# Antibody Fv variants against 3-deoxy-D-manno-octulosonic acid transferase

The starting design is an antibody Fv that sits against a helical surface of 3-deoxy-D-manno-octulosonic acid transferase, touching it with loops from both chains. Every structure here, and every gain, loss or lack of change, is a computed estimate rather than a measurement.

Target sequence, possibly a single domain: MTDVVDSDELMRRMQRARSCAAREERTWRERHEELRSSDPEAAREAAVRTVAYETVLRVLDEVLTPGRHAGDG

Starting design: VH: QVQLVQSGAEVKKPGASVKVSCKAFGYIFTDYAIHWVRQAPGQGLEWVGWINHNGSNTNYAQKFQGRVTMTRDTSISTAYMELSRLRSDDTAVYYCARNPYGKDYLDIWGQGTMVTVSS VL: DIQMTQSPSSVSASVGDRVTIACRASESILGFLNWYQQRPGKAPQLLIYAATSLHSGVPSRFSGSGSGTDFTLTINSLQPEDFATYYCQQSYVLPETFGGGTKLEIK

Structure prediction before any mutation:
Amino acid sequence: MTDVVDSDELMRRMQRARSCAAREERTWRERHEELRSSDPEAAREAAVRTVAYETVLRVLDEVLTPGRHAGDG
Amino acid sequence: QVQLVQSGAEVKKPGASVKVSCKAFGYIFTDYAIHWVRQAPGQGLEWVGWINHNGSNTNYAQKFQGRVTMTRDTSISTAYMELSRLRSDDTAVYYCARNPYGKDYLDIWGQGTMVTVSS
Amino acid sequence: DIQMTQSPSSVSASVGDRVTIACRASESILGFLNWYQQRPGKAPQLLIYAATSLHSGVPSRFSGSGSGTDFTLTINSLQPEDFATYYCQQSYVLPETFGGGTKLEIK
Repeated sequence: MTDVVDSDELMRRMQRARSCAAREERTWRERHEELRSSDPEAAREAAVRTVAYETVLRVLDEVLTPGRHAGDG
Repeated sequence: QVQLVQSGAEVKKPGASVKVSCKAFGYIFTDYAIHWVRQAPGQGLEWVGWINHNGSNTNYAQKFQGRVTMTRDTSISTAYMELSRLRSDDTAVYYCARNPYGKDYLDIWGQGTMVTVSS
Repeated sequence: DIQMTQSPSSVSASVGDRVTIACRASESILGFLNWYQQRPGKAPQLLIYAATSLHSGVPSRFSGSGSGTDFTLTINSLQPEDFATYYCQQSYVLPETFGGGTKLEIK
């Protein structure tokens, strides 16, 4: 292993990034639900962040396990 | 087995009240909010309101504000919807549905309770 | 309140067909859209949440797509048990609101 980053290490880094994004998505989704009835403006901001992290998760999932998701990519 | 079991059909006169129960089985009741959704015969779904996971907050659709009360009793894992001053256009099947805390979908629905309002 | 408009209101199809049902929100709901299936005489059942995610146990022939205001439910290779009414529902703001439904009938 002469390179700085090999394929096994790159995969581990992507999986850690996915775990981080999944945690953020859960956090913002919970905040959206909690705030919808009491602070609609804050709930809308939380919703935007929820969707952003969902998008990151979709991209990482395509890299980590191509073709497992809908659409048969 | 996770399920919501609702009270039986009701026939009421205009001006009366009805209280529908929704008993939860097979899950931690306080991990879930309860929504109430109704469906008039041959019509679509209409959101009535919601009570959060611990009963500290409710929200009702404007057309029901002042006529509906949603409560829950965690000791018997049961949610209630009471609708007062009934009219003939309140005739519908009333569903309870659970909503996981921190999520925004209704994953388990009760079997429905037919409420008929007629003179 | 956010109005949800479904089209068509009904569709006739044969087993094996591909069916597409549209749902449009009166303002952006981002991806906060759920799809429900209701068989005659039964309670609704969750099919898809967050616009594209299949609920546990839902066959892979169902798929959801869209964001913002325009959303689609697609059923590939229609089966006899798929003849039902389908509802979209927005969960972005309160009050939550449903589309008017799309009845899928056997041709």

Binder residues carry H: for the heavy chain or L: for the light chain, and target residues have no prefix. Numbering is sequential along each chain.

In CDR-L1, L:Leu30 lies against Ala47, Val48 and Val51, L:Phe32 rests on His32, Ala47 and Thr50, and L:Glu27 forms a salt bridge with Arg44. CDR-L3 meets Arg36 through L:Ser91, L:Leu94 and L:Glu96, while L:Tyr92 reaches His32, Arg44 and Ala47. On the heavy side, H:Trp50 and H:Asn57 contact Ser37, H:Tyr101 hydrogen-bonds to Glu34, and H:Asp104 pairs with Arg29.

Each step mutates the best design so far, called the parent, and is compared with it.

## Step 1: L:Leu94

The mutation is L:leucine 94 to tryptophan, where the leucine packs against Arg36 and Ser37. The modelled interface deteriorates sharply, and the parent is kept. The variant cannot be placed reliably on the target, possibly because the indole is too bulky to fit beside Arg36.

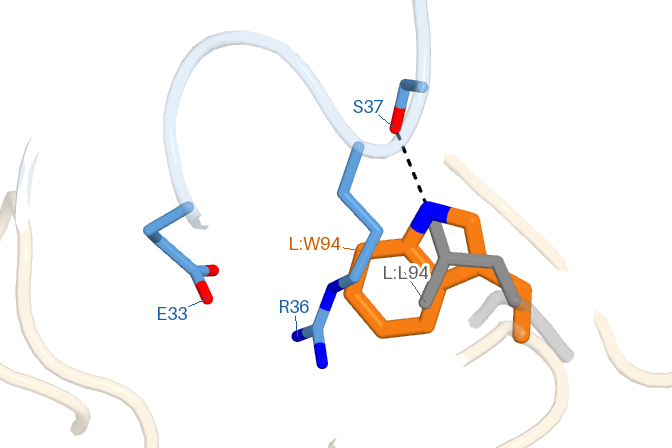
L:leucine 94 to tryptophan, with the old side chain in gray, the new one in orange, and target residues Glu33, Arg36 and Ser37 in blue. Only one of the repeated predictions is pictured each time, with dashes for its possible hydrogen bonds; the text follows the consensus of the predictions, so the two can differ.

## Step 2: L:Leu30 and L:Phe32

This step changes L:leucine 30 to asparagine and L:phenylalanine 32 to valine. Together the old residues cover His32, Ala47, Val48, Thr50 and Val51. The pair is predicted to diminish binding and is dropped. No dependable pose emerges, but a polar amide and a shorter side chain would plausibly cover this largely nonpolar patch less well.

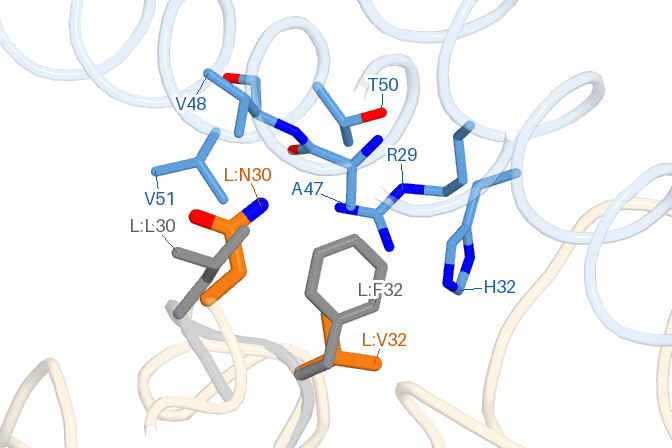
L:leucine 30 to asparagine and L:phenylalanine 32 to valine, overlaid on the parent's pose near His32, Ala47 and Val51.

## Step 3: H:Gly102, L:Gly31 and L:Leu94

The mutations are H:glycine 102 to tyrosine, L:glycine 31 to aspartate and L:leucine 94 to tyrosine. H:Gly102 grazes Arg29, Glu30 and Glu33, L:Gly31 grazes Val51, and L:Leu94 rests on Arg36 and Ser37. The set is computed to be strongly unfavorable, so the parent stays. The binding geometry is uncertain. Either ring could crowd the interface, or Glu54 could repel the aspartate.

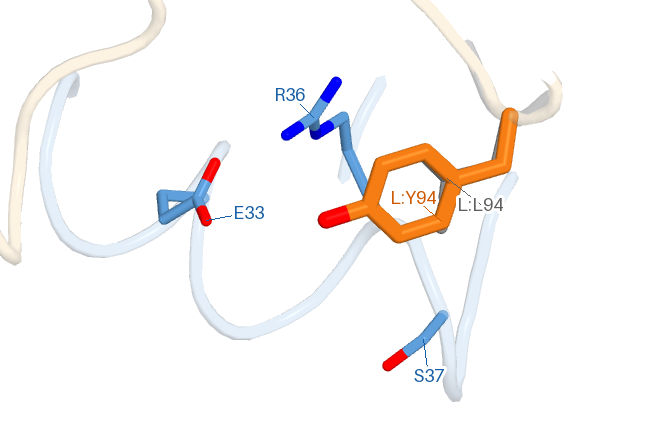
L:leucine 94 to tyrosine, overlaid on the parent's pose beside Glu33, Arg36 and Ser37.

## Step 4: L:Leu30 and L:Val93

Here L:leucine 30 to tyrosine accompanies L:valine 93 to isoleucine. The leucine covers Ala47, Val48 and Val51, while the valine only brushes Arg36 and Arg44. The pair is predicted to be very harmful and is discarded. Tyrosine may fit the leucine's patch poorly, though without a trustworthy pose or separate variants the cause remains open.

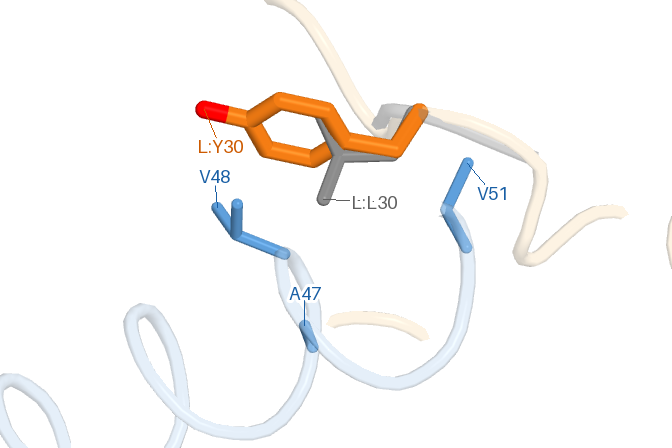
L:leucine 30 to tyrosine, superposed on the parent's pose with Ala47, Val48 and Val51.

## Step 5: H:Asn57 and L:Ser91

This step combines H:asparagine 57 to leucine with L:serine 91 to threonine. The asparagine hydrogen-bonds to Ser37, and the serine has a backbone hydrogen bond with Arg36. The modelled interface improves, and both mutations enter the parent.

L:Thr91 keeps the backbone bond, H:Leu57 only skims Glu34 and Ser37, and H:Tyr101 loses its packing against Glu34. These contacts do not explain the gain. The branched threonine might steady CDR-L3, but neither mutation can be credited alone.

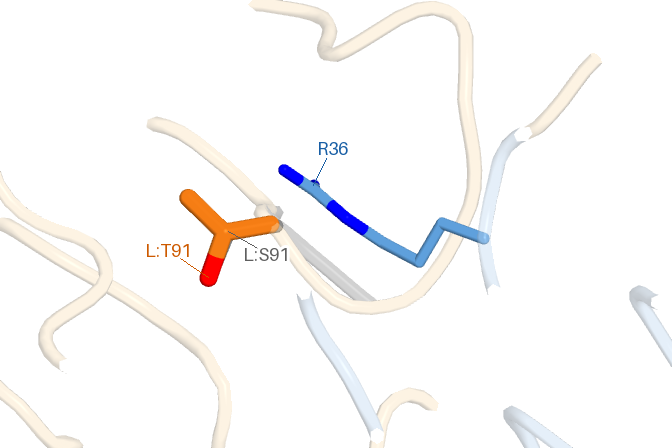
L:serine 91 to threonine beside Arg36.

## Step 6: L:Gly31 and L:Phe32

The mutations are L:glycine 31 to alanine and L:phenylalanine 32 to valine. The glycine lightly touches Val51, and the ring lies on His32, Ala47, Thr50 and Val51. They are predicted to diminish binding greatly, and neither is kept. The model finds no convincing arrangement. Valine also appeared in step 2, making loss of the ring a likely contributor.

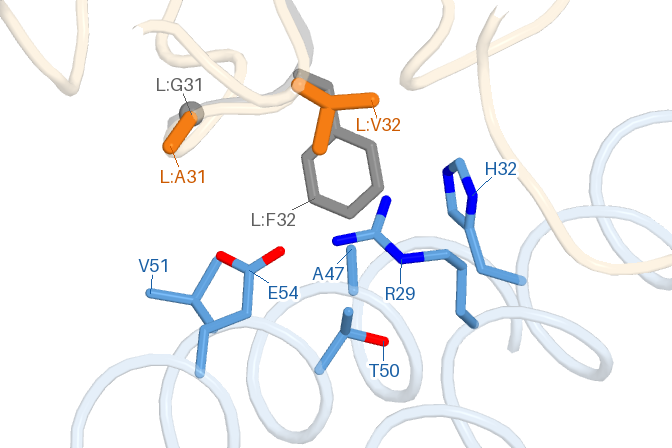
L:glycine 31 to alanine and L:phenylalanine 32 to valine, overlaid on the parent's pose near His32, Ala47, Val51 and Glu54.

## Step 7: H:Lys103, L:Phe32 and L:Tyr92

This variant changes H:lysine 103 to asparagine, L:phenylalanine 32 to methionine and L:tyrosine 92 to glutamine. The lysine skims Arg29 and Glu33, and the phenylalanine covers the patch around Ala47. The tyrosine packs against Arg44 and Ala47, with a backbone hydrogen bond to His32. The combination is computed to be highly unfavorable and is set aside. Its placement is unresolved, perhaps because two flat packing surfaces give way to flexible chains.

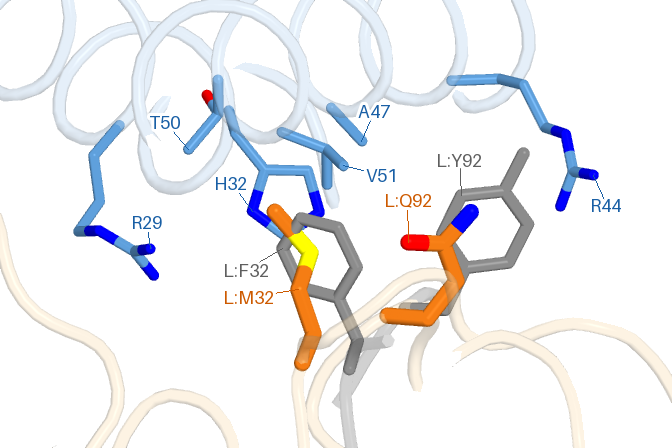
L:phenylalanine 32 to methionine and L:tyrosine 92 to glutamine, with His32, Arg44, Ala47 and Thr50.

## Step 8: H:Tyr101 and L:Phe32

Here H:tyrosine 101 to asparagine joins L:phenylalanine 32 to asparagine. The tyrosine hydrogen-bonds to Glu34, and the phenylalanine contacts His32, Ala47, Thr50 and Val51. The modelled interface deteriorates severely, leaving the parent unchanged. New contacts cannot be assigned, but the short amides probably lack the reach and surface of the rings.

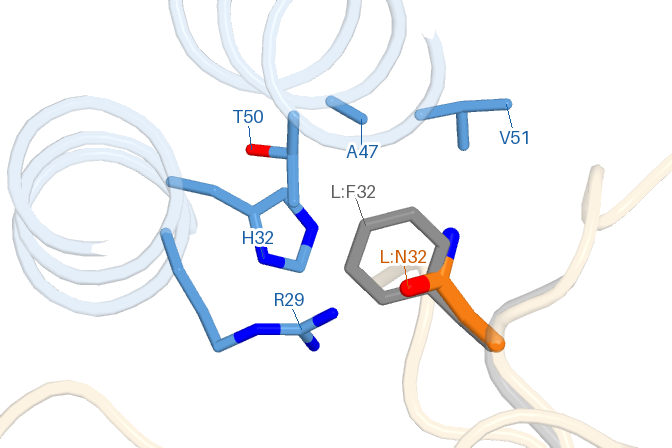
L:phenylalanine 32 to asparagine, superposed on the parent's pose with His32, Ala47, Thr50 and Val51.

## Step 9: L:Gly31

The single mutation is L:glycine 31 to threonine, at a position in marginal contact with Val51. It is predicted to boost binding and is carried forward. L:Thr31 makes a new hydrogen bond to Glu54. A hydroxyl is a good donor for a carboxylate, and this added bond beside the nonpolar patch likely explains the gain.

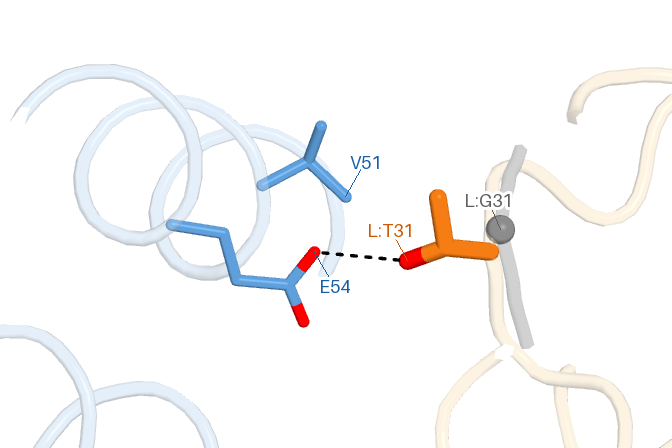
L:glycine 31 to threonine, with Val51 and Glu54.

## Step 10: L:Thr31

Changing L:threonine 31 to glutamate replaces the residue bonded to Glu54. This is predicted to be very harmful, so threonine stays. No reliable complex is obtained. Glutamate presumably removes the donor and brings a negative charge close to that of Glu54.

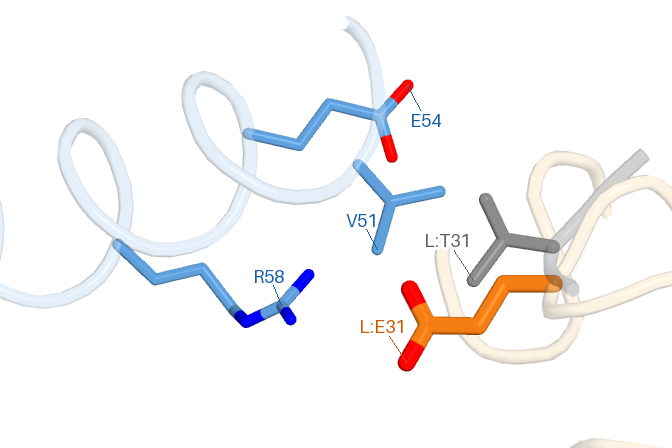
L:threonine 31 to glutamate, with Val51, Glu54 and Arg58.

## Step 11: H:Leu57 and L:Leu30

The mutations are H:leucine 57 to glutamine and L:leucine 30 to tyrosine. H:Leu57 just reaches Glu34, while L:Leu30 covers Ala47, Val48 and Val51. The pair is computed to be unfavorable and is not retained.

H:Gln57 gains a hydrogen bond to Ser37, but L:Tyr30 packs against Val51 alone. The lost nonpolar contact probably outweighs the new bond, consistent with step 4, which included the same tyrosine.

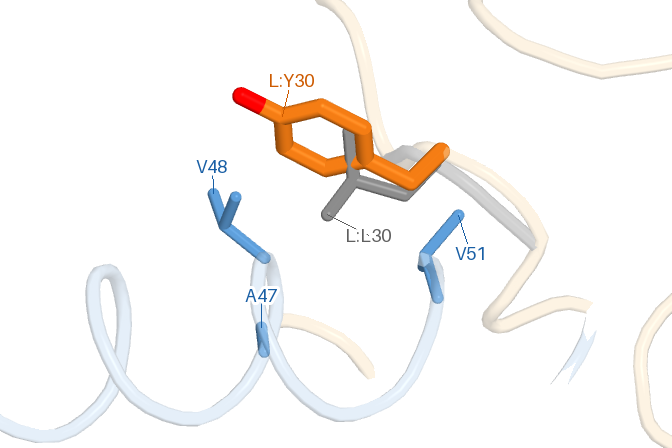
L:leucine 30 to tyrosine beside Ala47, Val48 and Val51.

## Step 12: L:Phe32

This step changes only L:phenylalanine 32 to serine, replacing the ring on His32, Ala47 and Thr50. The modelled interface deteriorates steeply, and phenylalanine is retained. Although the variant has no settled pose, it isolates this position. Serine is probably too small and polar to replace the ring's packing, a loss that may also contribute in steps 2, 6, 7 and 8.

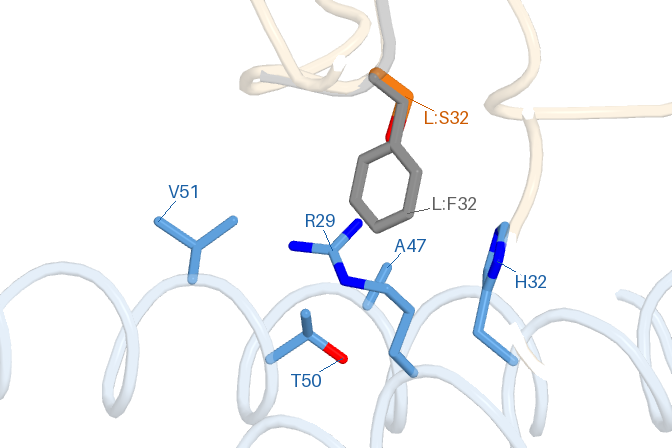
L:phenylalanine 32 to serine, overlaid on the parent's pose near His32, Ala47 and Thr50.

## Step 13: L:Tyr92

The mutation is L:tyrosine 92 to tryptophan. The tyrosine lies against Arg44 and Ala47 and shares a backbone hydrogen bond with His32. The swap is predicted to diminish binding greatly and is rejected. The pose is uncertain, but being aromatic seems insufficient: the larger indole may not fit where the phenol does.

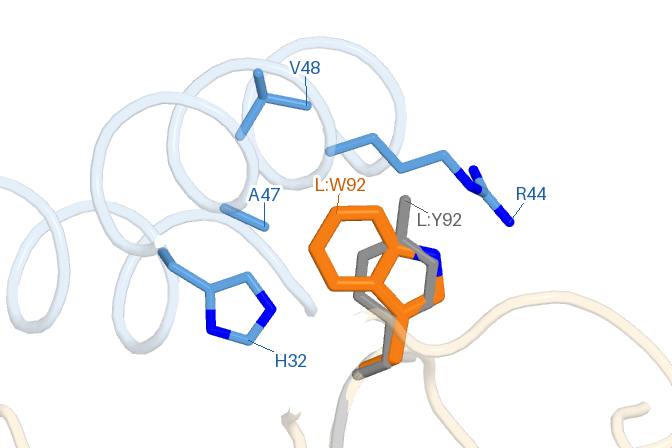
L:tyrosine 92 to tryptophan, superposed on the parent's pose with His32, Arg44, Ala47 and Val48.

## Step 14: L:Thr91

Here the change is L:threonine 91 to aspartate, at a residue with a backbone hydrogen bond to Arg36. It is predicted to be harmful, and the parent stands.

L:Asp91 keeps that bond but gains no salt bridge with Arg36. Elsewhere, H:Asp104 now lies close to the like-charged Glu33. The cost may come from this repulsion and from adding an unpaired charge where L:Glu96 already serves the arginine.

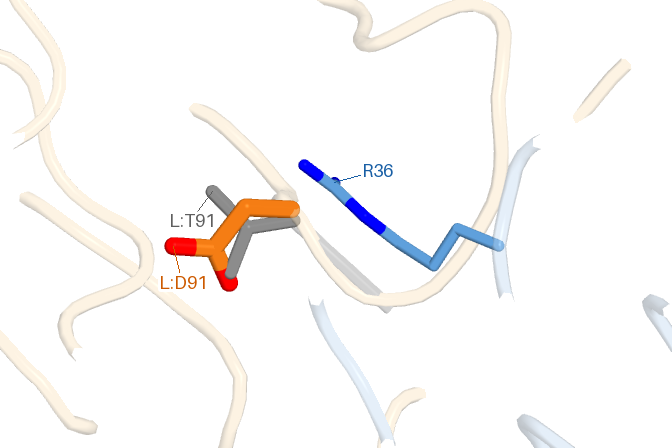
L:threonine 91 to aspartate beside Arg36.

## Step 15: H:Asn59, H:Tyr101 and L:Glu96

The mutations are H:asparagine 59 to histidine, H:tyrosine 101 to glutamate and L:glutamate 96 to tryptophan. The old residues respectively pack against Ser37, hydrogen-bond to Glu34 and form a salt bridge with Arg36. The set is computed to be strongly unfavorable and is dropped. With no credible pose, the plausible causes include losing the salt bridge and placing an acid near Glu34.

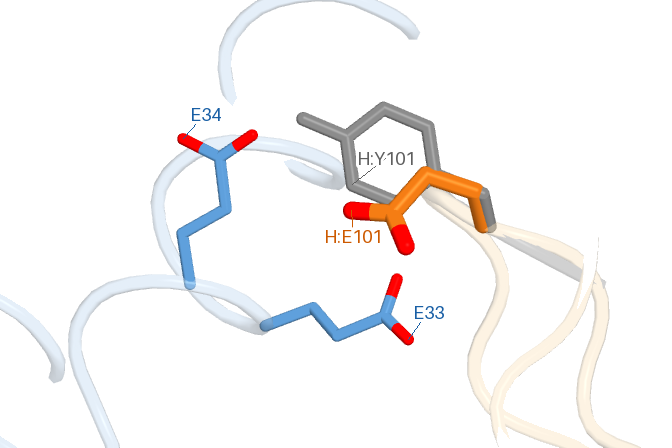
H:tyrosine 101 to glutamate, overlaid on the parent's pose near Glu33 and Glu34.

## Step 16: H:Asn99, H:Pro100 and H:Tyr101

CDR-H3 receives H:asparagine 99 to lysine, H:proline 100 to tyrosine and H:tyrosine 101 to histidine. The asparagine grazes Glu33, the proline has no consistent target contact, and the tyrosine bonds to Glu34. Together they are predicted to be helpful, and this variant becomes the parent.

H:His101 hydrogen-bonds to Glu30 and packs against it. H:Tyr100 makes no lasting contact, and H:Lys99 sits near the like-charged Arg36. The Glu30 contact may offset that repulsion, and removing proline may let the loop adjust, but the contributions cannot be separated.

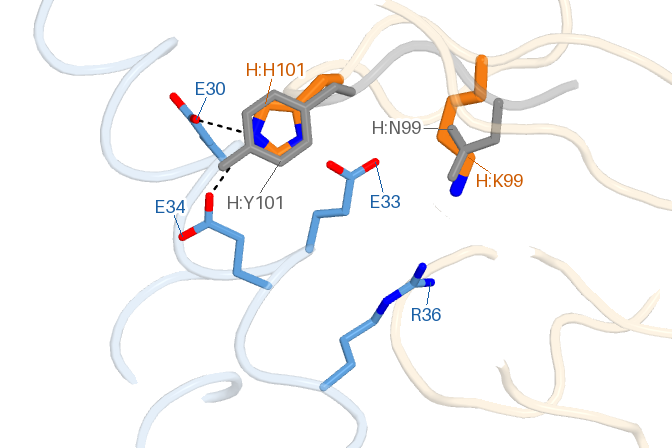
H:asparagine 99 to lysine and H:tyrosine 101 to histidine, with Glu30, Glu33, Glu34 and Arg36.

## Step 17: L:Leu54

This step changes L:leucine 54 to histidine, at a CDR-L2 position without persistent target contact. It is predicted to be harmless but no real gain, so the parent is kept. Histidine likewise finds no regular partner, which probably explains the neutral result.

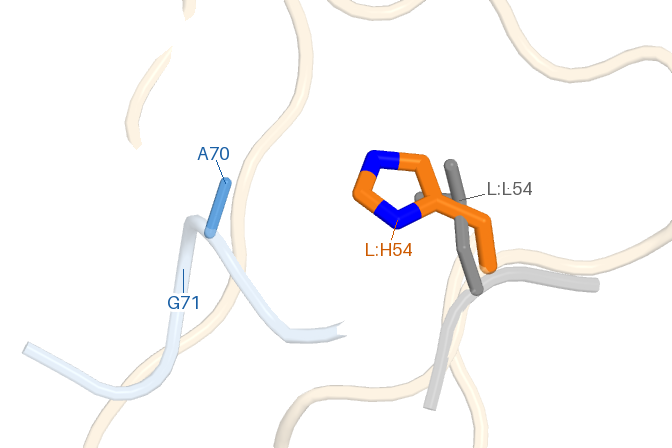
L:leucine 54 to histidine, with Ala70 and Gly71.

## The resulting design

The best design overall comes from step 16. It carries H:Leu57, H:Lys99, H:Tyr100, H:His101, L:Thr31 and L:Thr91. Its modelled interface is confidently placed and greatly improved over the start.

Final design: VH: QVQLVQSGAEVKKPGASVKVSCKAFGYIFTDYAIHWVRQAPGQGLEWVGWINHNGSLTNYAQKFQGRVTMTRDTSISTAYMELSRLRSDDTAVYYCARKYHGKDYLDIWGQGTMVTVSS VL: DIQMTQSPSSVSASVGDRVTIACRASESILTFLNWYQQRPGKAPQLLIYAATSLHSGVPSRFSGSGSGTDFTLTINSLQPEDFATYYCQQTYVLPETFGGGTKLEIK

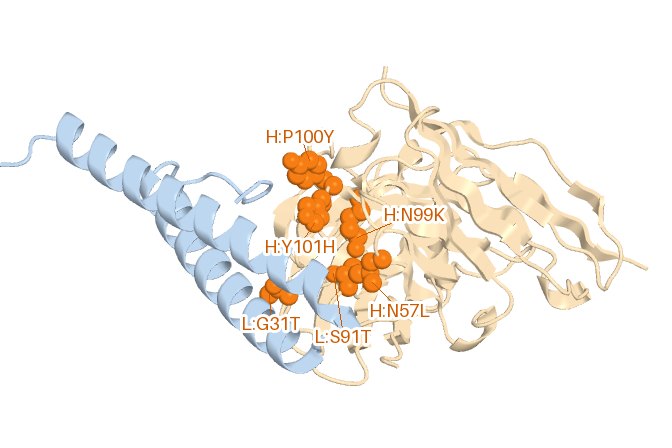
The whole final complex, with the target in pale blue, the binder in pale orange, and side chains that differ from the start as orange spheres.

## What this target wants from a binder

The predictions favor well-fitted light-chain packing. L:Leu30, L:Phe32 and L:Tyr92 surround Ala47 with one aliphatic and two aromatic side chains, while L:Leu94 lies on Arg36 and Ser37. Single mutations argue against serine at L:32 and tryptophan at L:92 or L:94. Support for leucine at L:30 comes only from combined mutations.

Around this packing, the models favor matched polar partners. A small neutral donor at L:31 suits Glu54, and this is the only gain traced to one mutation. Acids at L:96 and H:104 pair with Arg36 and Arg29, neutral L:Thr91 holds a backbone bond with Arg36, and H:His101 bonds to Glu30, though these last two were favored only alongside other mutations.

The predictions disfavor stripping rings from the nonpolar patch, enlarging residues that already pack there, and adding acids at L:31 or L:91. H:Lys99 near Arg36 and H:Lys103 near Arg26 remain in the best model, but nothing shows that these like-charge pairings are worth copying.